# Shaping a nanobody against a Nocardioides enoyl-CoA hydratase/isomerase

The target is an enoyl-CoA hydratase/isomerase family protein from Nocardioides, possibly just one domain of it. The site is a mostly helical surface that mixes charged and nonpolar side chains. Every structure and binding outcome here is computed rather than measured.

Target sequence: MTADTGELTHLRLERPSDGVVLLTLDNPDQRNAMSDEMTASWVRAVDQLAGDRSVRAVVVTGEGSAFTSGGQLDWLASEPDASVDALRDRMLPFYRAWLSIRRLEVPTIAAVNGPAIGAGLCLALACDMRCSRSKAPRWASPSPSSACTRAWPAPSSCPRWSATPPPATSS

Starting nanobody: QVQLQESGGGLVQAGGSLRLSCAASGSISRFFSLGWYRQAPGKQRELVAVIYSSAPDYADSVKGRFTISRDNAKNTVYLQMDSLRPEDTAVYYCNAADFSSPGGNYWGQGTQVTVSS

Backbone model:
């Protein structure tokens, strides 16, 4: 069965079995950093999957040694004067793009093959389930065995970016 | 350096329509995210609509009433606003952003939209 996608950059979409879609973050030389190009491909892929009635489950994993190193935010060190509000406003569309996987009404599974850093941790937590292969990452499970869980306690450091809190109202 | 200039704001009666335009001084095809935000007096700036390459996304409060679009040849982003309500009254800001580059975040000066009862 041939993958039915347009050109994707740093992202692969595969159908390893009937009804199962595998999304692979595929920029391993950069530890699958969430580049602008990968992010655009992610939005397009999720939008196509949301409309595809043949899909029954979606698995997300990383190519190579990491799940994802998160956003490419090295520039933050060179902008020390940016306010928290300005950074939030700038990054809101980025997080909405990645958390759009929550639009899928089928089970989503993060197959966490290695480190999931920053926004990458938030992506793994946005999936319905998380599985690790052999040794649980420090943040996933204390058990050394492979485990799939429906829920992890979300760390407070993952803001609820896909649903902006209502502004404080006053009149 | 990219400069963004909004136009098309104004006073409109509830139920009416406006079309906002955001003209860029350079190519908009390089930006991952092109969008519209709004800020009402005393409120925090909020996202209204964004277009990622080719896929739009909307705040729940405007879904079905507003449409974002882009014209790369004219380096312009549009917001068609239909069925306007007094609650849509705000200053509307155009935004163009990269997330991987320093200084990759540009805002327009804003355009006032006022929707009367």

Numbering runs sequentially along each chain, with no antibody scheme. Each variant is built on the current lead, the best design so far, and replaces it only if predicted to bind better.

## D98L

Does D98L give the target a stronger partner than the starting design? Yes, a stronger one is predicted, and it becomes the current lead.

In the nanobody's CDR3, D98 sits close to the like-charged target D36 and hydrogen-bonds through its backbone to target R90. Leucine packs against D36 instead, and framework R45 gains a salt bridge to target D89. Relief of charge repulsion may be what helps in this particular pose.

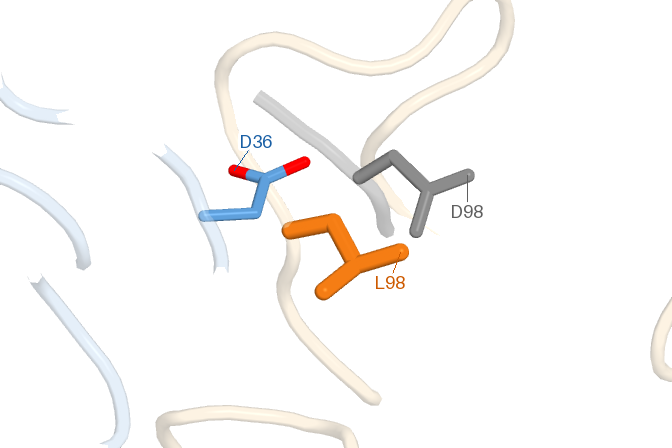
D98L beside target D36, with the old side chain gray, the new one orange and target residues blue. Throughout, dashed lines are the polar contacts of just the one model drawn; the text goes by what most predictions agree on, which may be fewer bonds.

## F99L

What happens to binding in the F99L variant? It likely goes down, so F99 stays.

This CDR3 ring lies against target G71, L73, W75, R90, M91 and F94. Leucine keeps the backbone hydrogen bonds but loses the packing on G71, L73 and W75. The smaller side chain probably underfills this largely nonpolar patch.

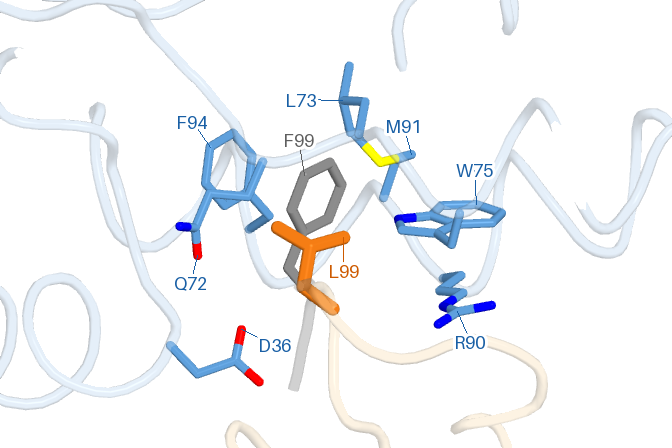
F99L with target L73, W75, R90, M91 and F94.

## F32S/S101R

True or false: F32S/S101R strengthens binding. True, predicted binding improves, and both mutations enter the current lead.

In CDR1, F32 packs on target T39, A40, P93, F94 and A97, whereas serine hydrogen-bonds to target D36. In CDR3, R101 trades serine's bonds to D36 for a salt bridge with target E37. The pose shifts, bringing framework Y37 and Q44 against target D89 and R88. Both new side chains suit acidic neighbors, but neither can be credited alone.

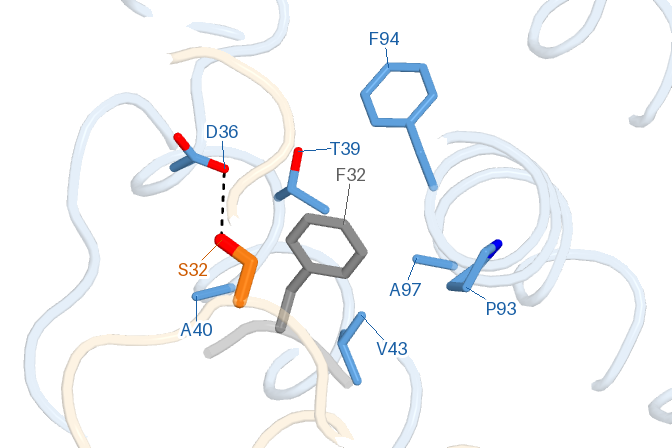
F32S with target D36, T39, A40, P93, F94 and A97.

## S100T

True or false: the S100T variant would outperform the current lead. False, the two are predicted to tie, and serine stays.

Threonine keeps this CDR3 position bonded to target D36 and adds packing on target Q72, L73 and F94. Nanobody S32, however, loses its bond to D36, so gains and losses may cancel.

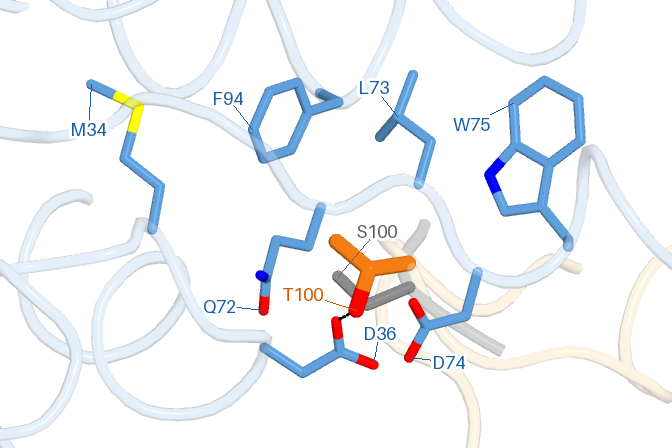
S100T with target D36, Q72, L73 and F94.

## A55I/A97N/R101S

Does A55I/A97N/R101S help or hurt? It helps predicted binding, and this variant becomes the current lead.

In CDR2, isoleucine extends alanine's contact with target D47 to V43 and R44. In CDR3, A97 only grazes target R90, while asparagine's amide hydrogen-bonds to both its backbone and side chain. Restoring S101 gives up the salt bridge to target E37, so the improvement does not need that bridge. Nanobody L98 also stops packing on target D36. The broader packing and new hydrogen bonds may both contribute.

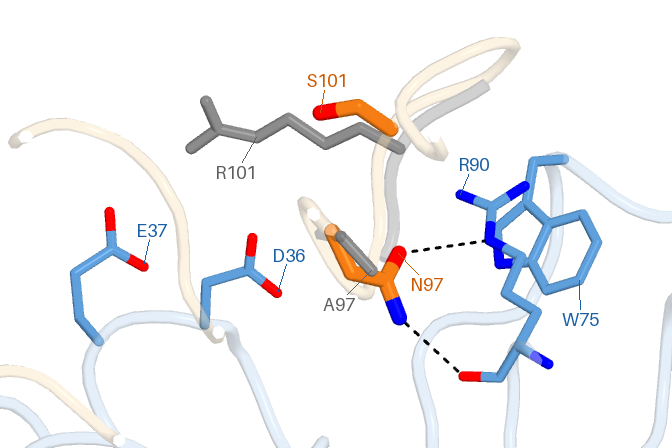
R101S and A97N with target D36, E37, W75 and R90.

## L98D

Does L98D give the target a stronger partner than the current lead? No, the prediction is an equivalent one, and leucine stays.

Either residue now just makes a backbone hydrogen bond to target R90, and aspartate shows no close approach to target D36. Leucine's earlier advantage therefore seems to depend on the surrounding pose.

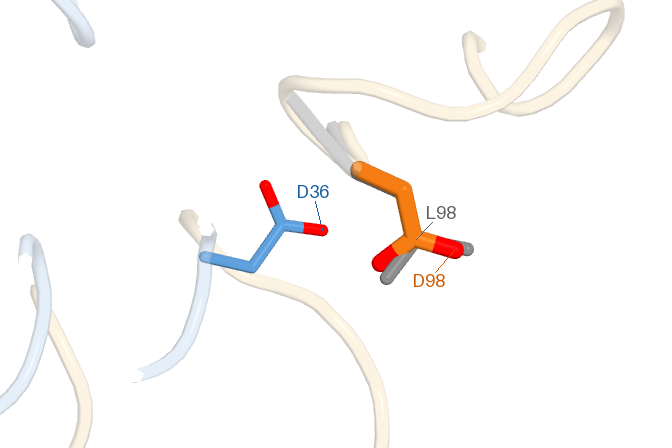
L98D near target D36.

## S100G/G104D

What happens to binding in the S100G/G104D variant? It likely drops sharply, and no reliable pose emerges.

Glycine removes the hydroxyl with which nanobody S100 bonds to target D36 and Q72. Aspartate adds charge and restricts the backbone at G104, which only brushes target R90. Either could unsettle CDR3, but there are no dependable contacts to show which.

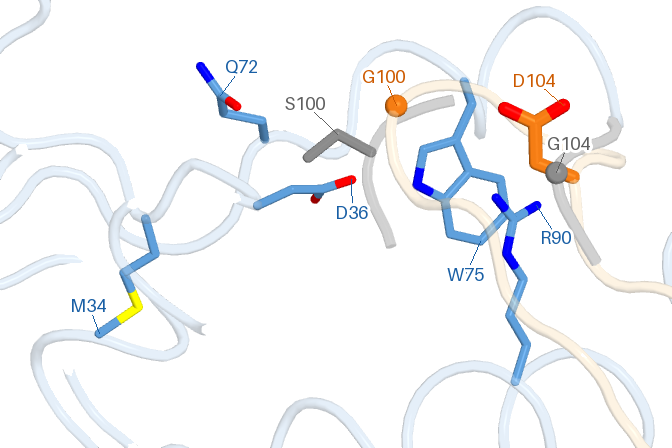
S100G and G104D laid onto the earlier design's pose, with target D36, Q72 and R90.

## I55W/G103A

True or false: I55W/G103A strengthens binding. False; predicted binding gets weaker.

Tryptophan keeps contact with target V43 and D47, leaves R44 and reaches target S100 and R103. Nanobody D57 loses its salt bridge to R103, perhaps crowded out by the ring. In CDR3, G103A loses faint contacts with target E79 and R90 and may share the blame.

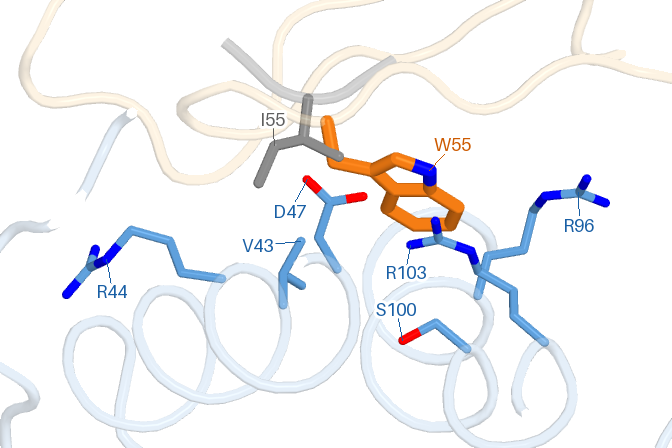
I55W with target V43, R44, D47, S100 and R103.

## N97E/L98K/S100H

True or false: the N97E/L98K/S100H variant would outperform the current lead. False, it is expected to underperform badly.

In CDR3, E97 replaces asparagine's hydrogen bonds with a salt bridge to target R90, while K98 loses the backbone bond to that residue. H100 bonds to the backbone of target M34 and Q72 and packs widely, but gives up serine's bonds to target D36. The new contacts apparently cannot replace the original hydrogen-bond network.

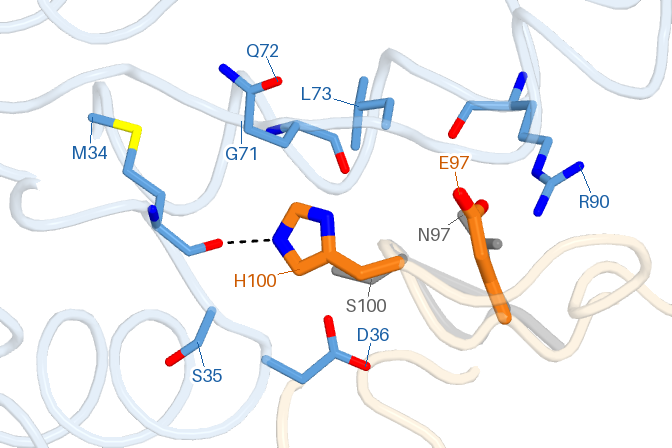
S100H and N97E with target M34, D36, Q72 and R90.

## F31L/I55A/L98D

Does F31L/I55A/L98D help or hurt? It hurts predicted binding severely.

CDR1 position 31 has no lasting target contact either way. A55 loses isoleucine's packing on target V43, R44 and D47, and D98 falls out of contact. The pose shifts, breaking the bonds from nanobody S32 to target D36 and from Y37 to target D89. Since L98D alone is neutral, lost packing at 55 is a plausible cause, though it is not isolated.

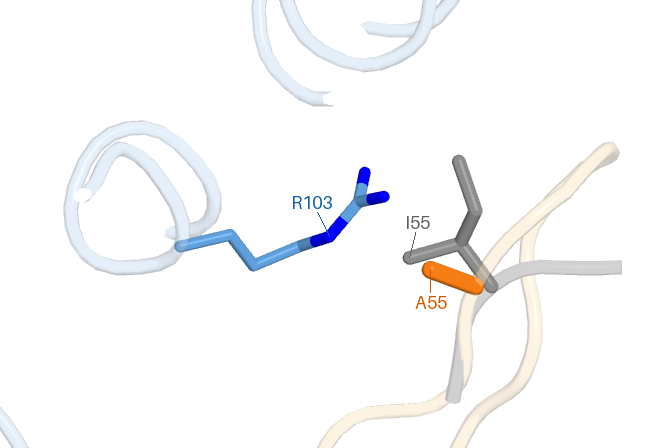
I55A near target R103, with the old binder laid onto the new pose.

## D57F/L98W

Does D57F/L98W give the target a stronger partner than the current lead? No, a far weaker one is predicted.

In CDR2, D57 forms salt bridges with target R96 and R103. Phenylalanine forfeits them and packs on target V43 and S100, while nanobody Y52 loses its bonds to the target backbone. W98 keeps the backbone bond to target R90. Leaving the arginines without their acidic partner is the likelier cost.

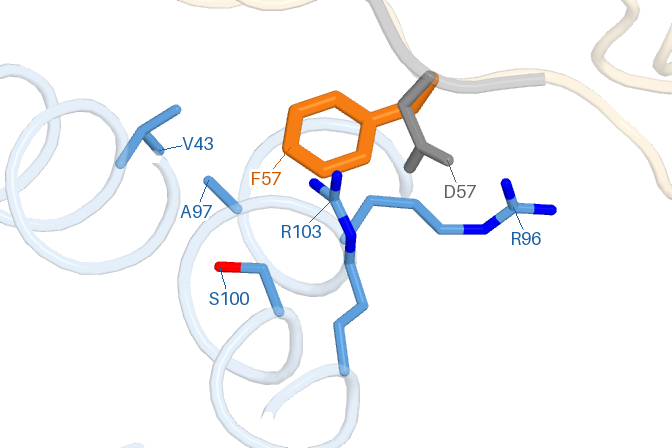
D57F with target V43, R96, S100 and R103.

## S32L/P56I/L98F

What happens to binding in the S32L/P56I/L98F variant? It likely falls steeply, with no trustworthy pose.

Leucine cannot make the hydrogen bond from nanobody S32 to target D36. P56I removes a rigid CDR2 proline at the edge of target R103, and L98F adds bulk where the backbone bonds to target R90. Their effects cannot be separated.

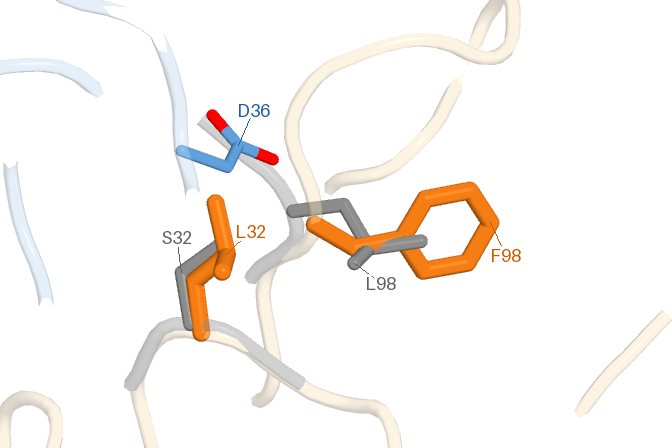
S32L and L98F laid onto the earlier design's pose, near target D36.

## S33V/G104W/N105Q

True or false: S33V/G104W/N105Q strengthens binding. False; binding is modelled as weaker.

In CDR1, valine turns a light touch on target P93 into packing. In CDR3, W104 still only skims target R90, and Q105 packs on it as asparagine does. These local contacts do not explain the decline, though packing on target R44, R88 and R103 is lost elsewhere.

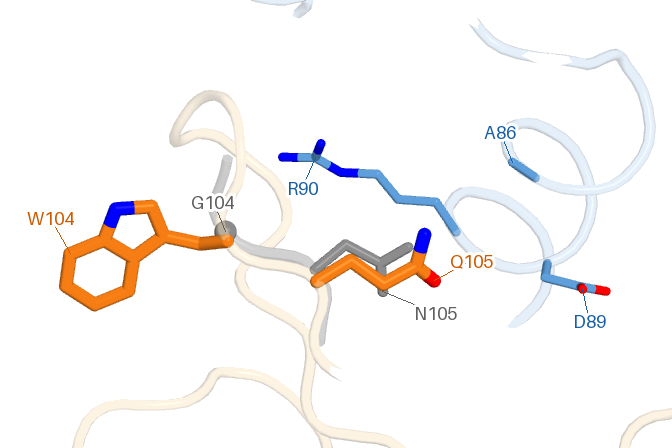
N105Q and G104W with target A86, D89 and R90.

## I55T/D57E/Y58W

True or false: the I55T/D57E/Y58W variant would outperform the current lead. False, it is predicted to fall far short.

In CDR2, the smaller, more polar T55 loses packing on target R44. E57 keeps a salt bridge to target R103 but not to R96, while W58 retains the backbone bond to R96. The length of the acid at 57 may matter as well as its charge, though the other mutations could contribute.

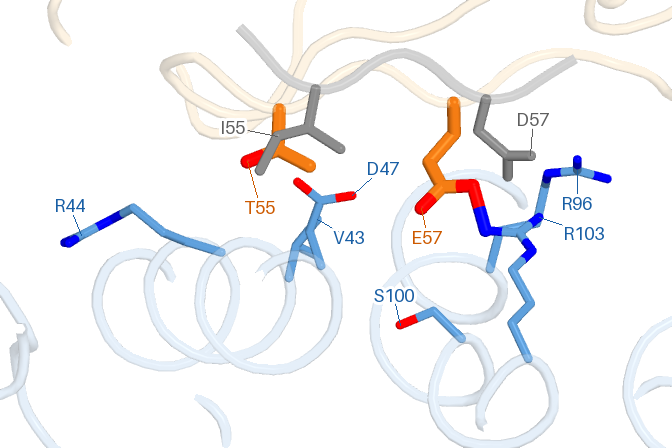
I55T and D57E with target V43, R44, D47, R96 and R103.

## L98M/S101T

Does L98M/S101T help or hurt? Neither, by prediction, so the current lead stands.

Both CDR3 positions bond to target R90 through their backbones, before and after. That probably explains why these conservative side-chain swaps are tolerated.

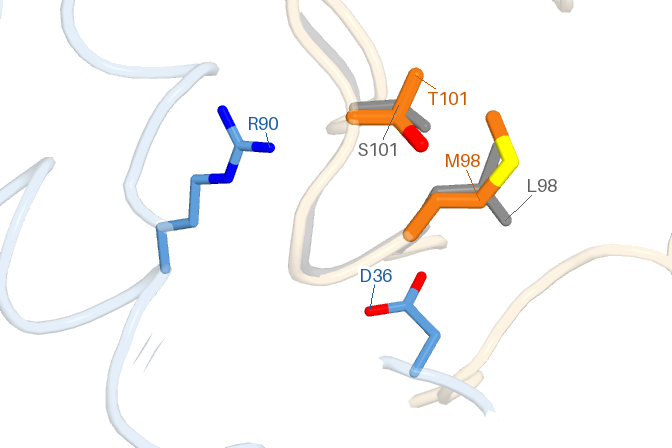
S101T and L98M with target D36 and R90.

## Y52K/N97Y

Does Y52K/N97Y give the target a stronger partner than the current lead? No, a much weaker one is expected, and no credible pose is found.

In CDR2, Y52 packs on target V43, P93 and A97 and bonds to the backbone of P93 and A97. Lysine puts a flexible positive charge on that nonpolar patch, near target R96. N97Y swaps the compact amide holding target R90 for a bulky ring. Either change could be disruptive.

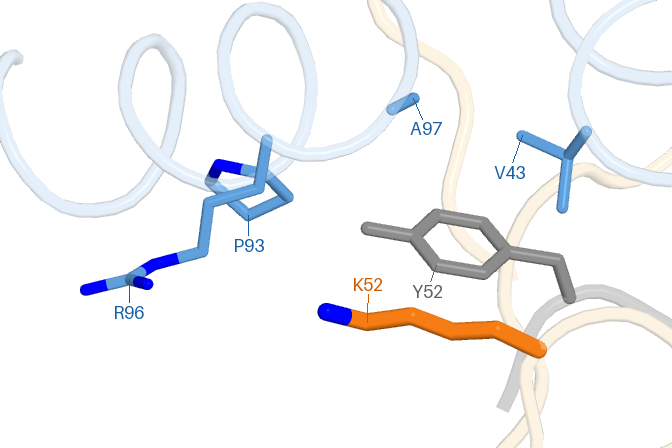
Y52K with target V43, P93, R96 and A97.

## What this target wants

The best design carries F32S, A55I, A97N and D98L. Its modelled interface is confident, and it is predicted to bind far better than the start.

Final nanobody: QVQLQESGGGLVQAGGSLRLSCAASGSISRFSSLGWYRQAPGKQRELVAVIYSSIPDYADSVKGRFTISRDNAKNTVYLQMDSLRPEDTAVYYCNANLFSSPGGNYWGQGTQVTVSS

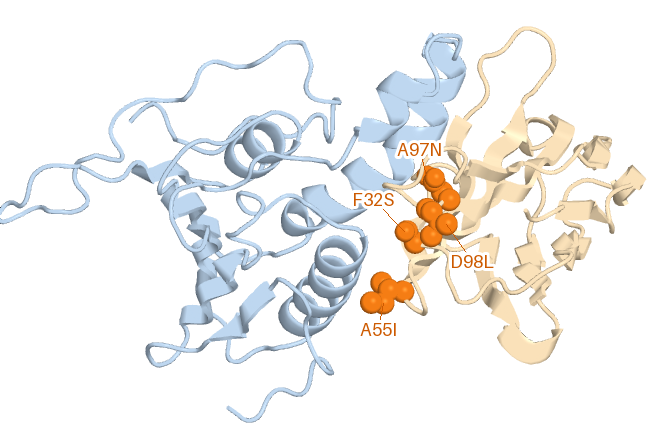
The final complex, with the target pale blue, the binder pale orange and side chains that differ from the start as orange spheres.

In CDR3, the predictions favor an aromatic ring at 99, which in the final design packs on target T39, P93 and F94. They also favor a compact amide at 97 for target R90 and a small hydroxyl residue at 100 for target D36, which S32 in CDR1 also engages. Positions 98 and 101 work mainly through their backbones and accept some substitution.

In CDR2, they favor tyrosine at 52 on the nonpolar patch around target P93, a medium hydrophobic side chain at 55 across target V43, R44 and D47, and aspartate at 57 for target R96 and R103. Framework Y37, Q44 and R45 add polar contacts with target R88 and D89.

The predictions argue against shrinking F99 to leucine. More tentatively, because these mutations come in groups, they disfavor replacing Y52, D57 or N97, losing the hydroxyl at 32 or 100, changing the size of I55, and adding bulk or charge at G104.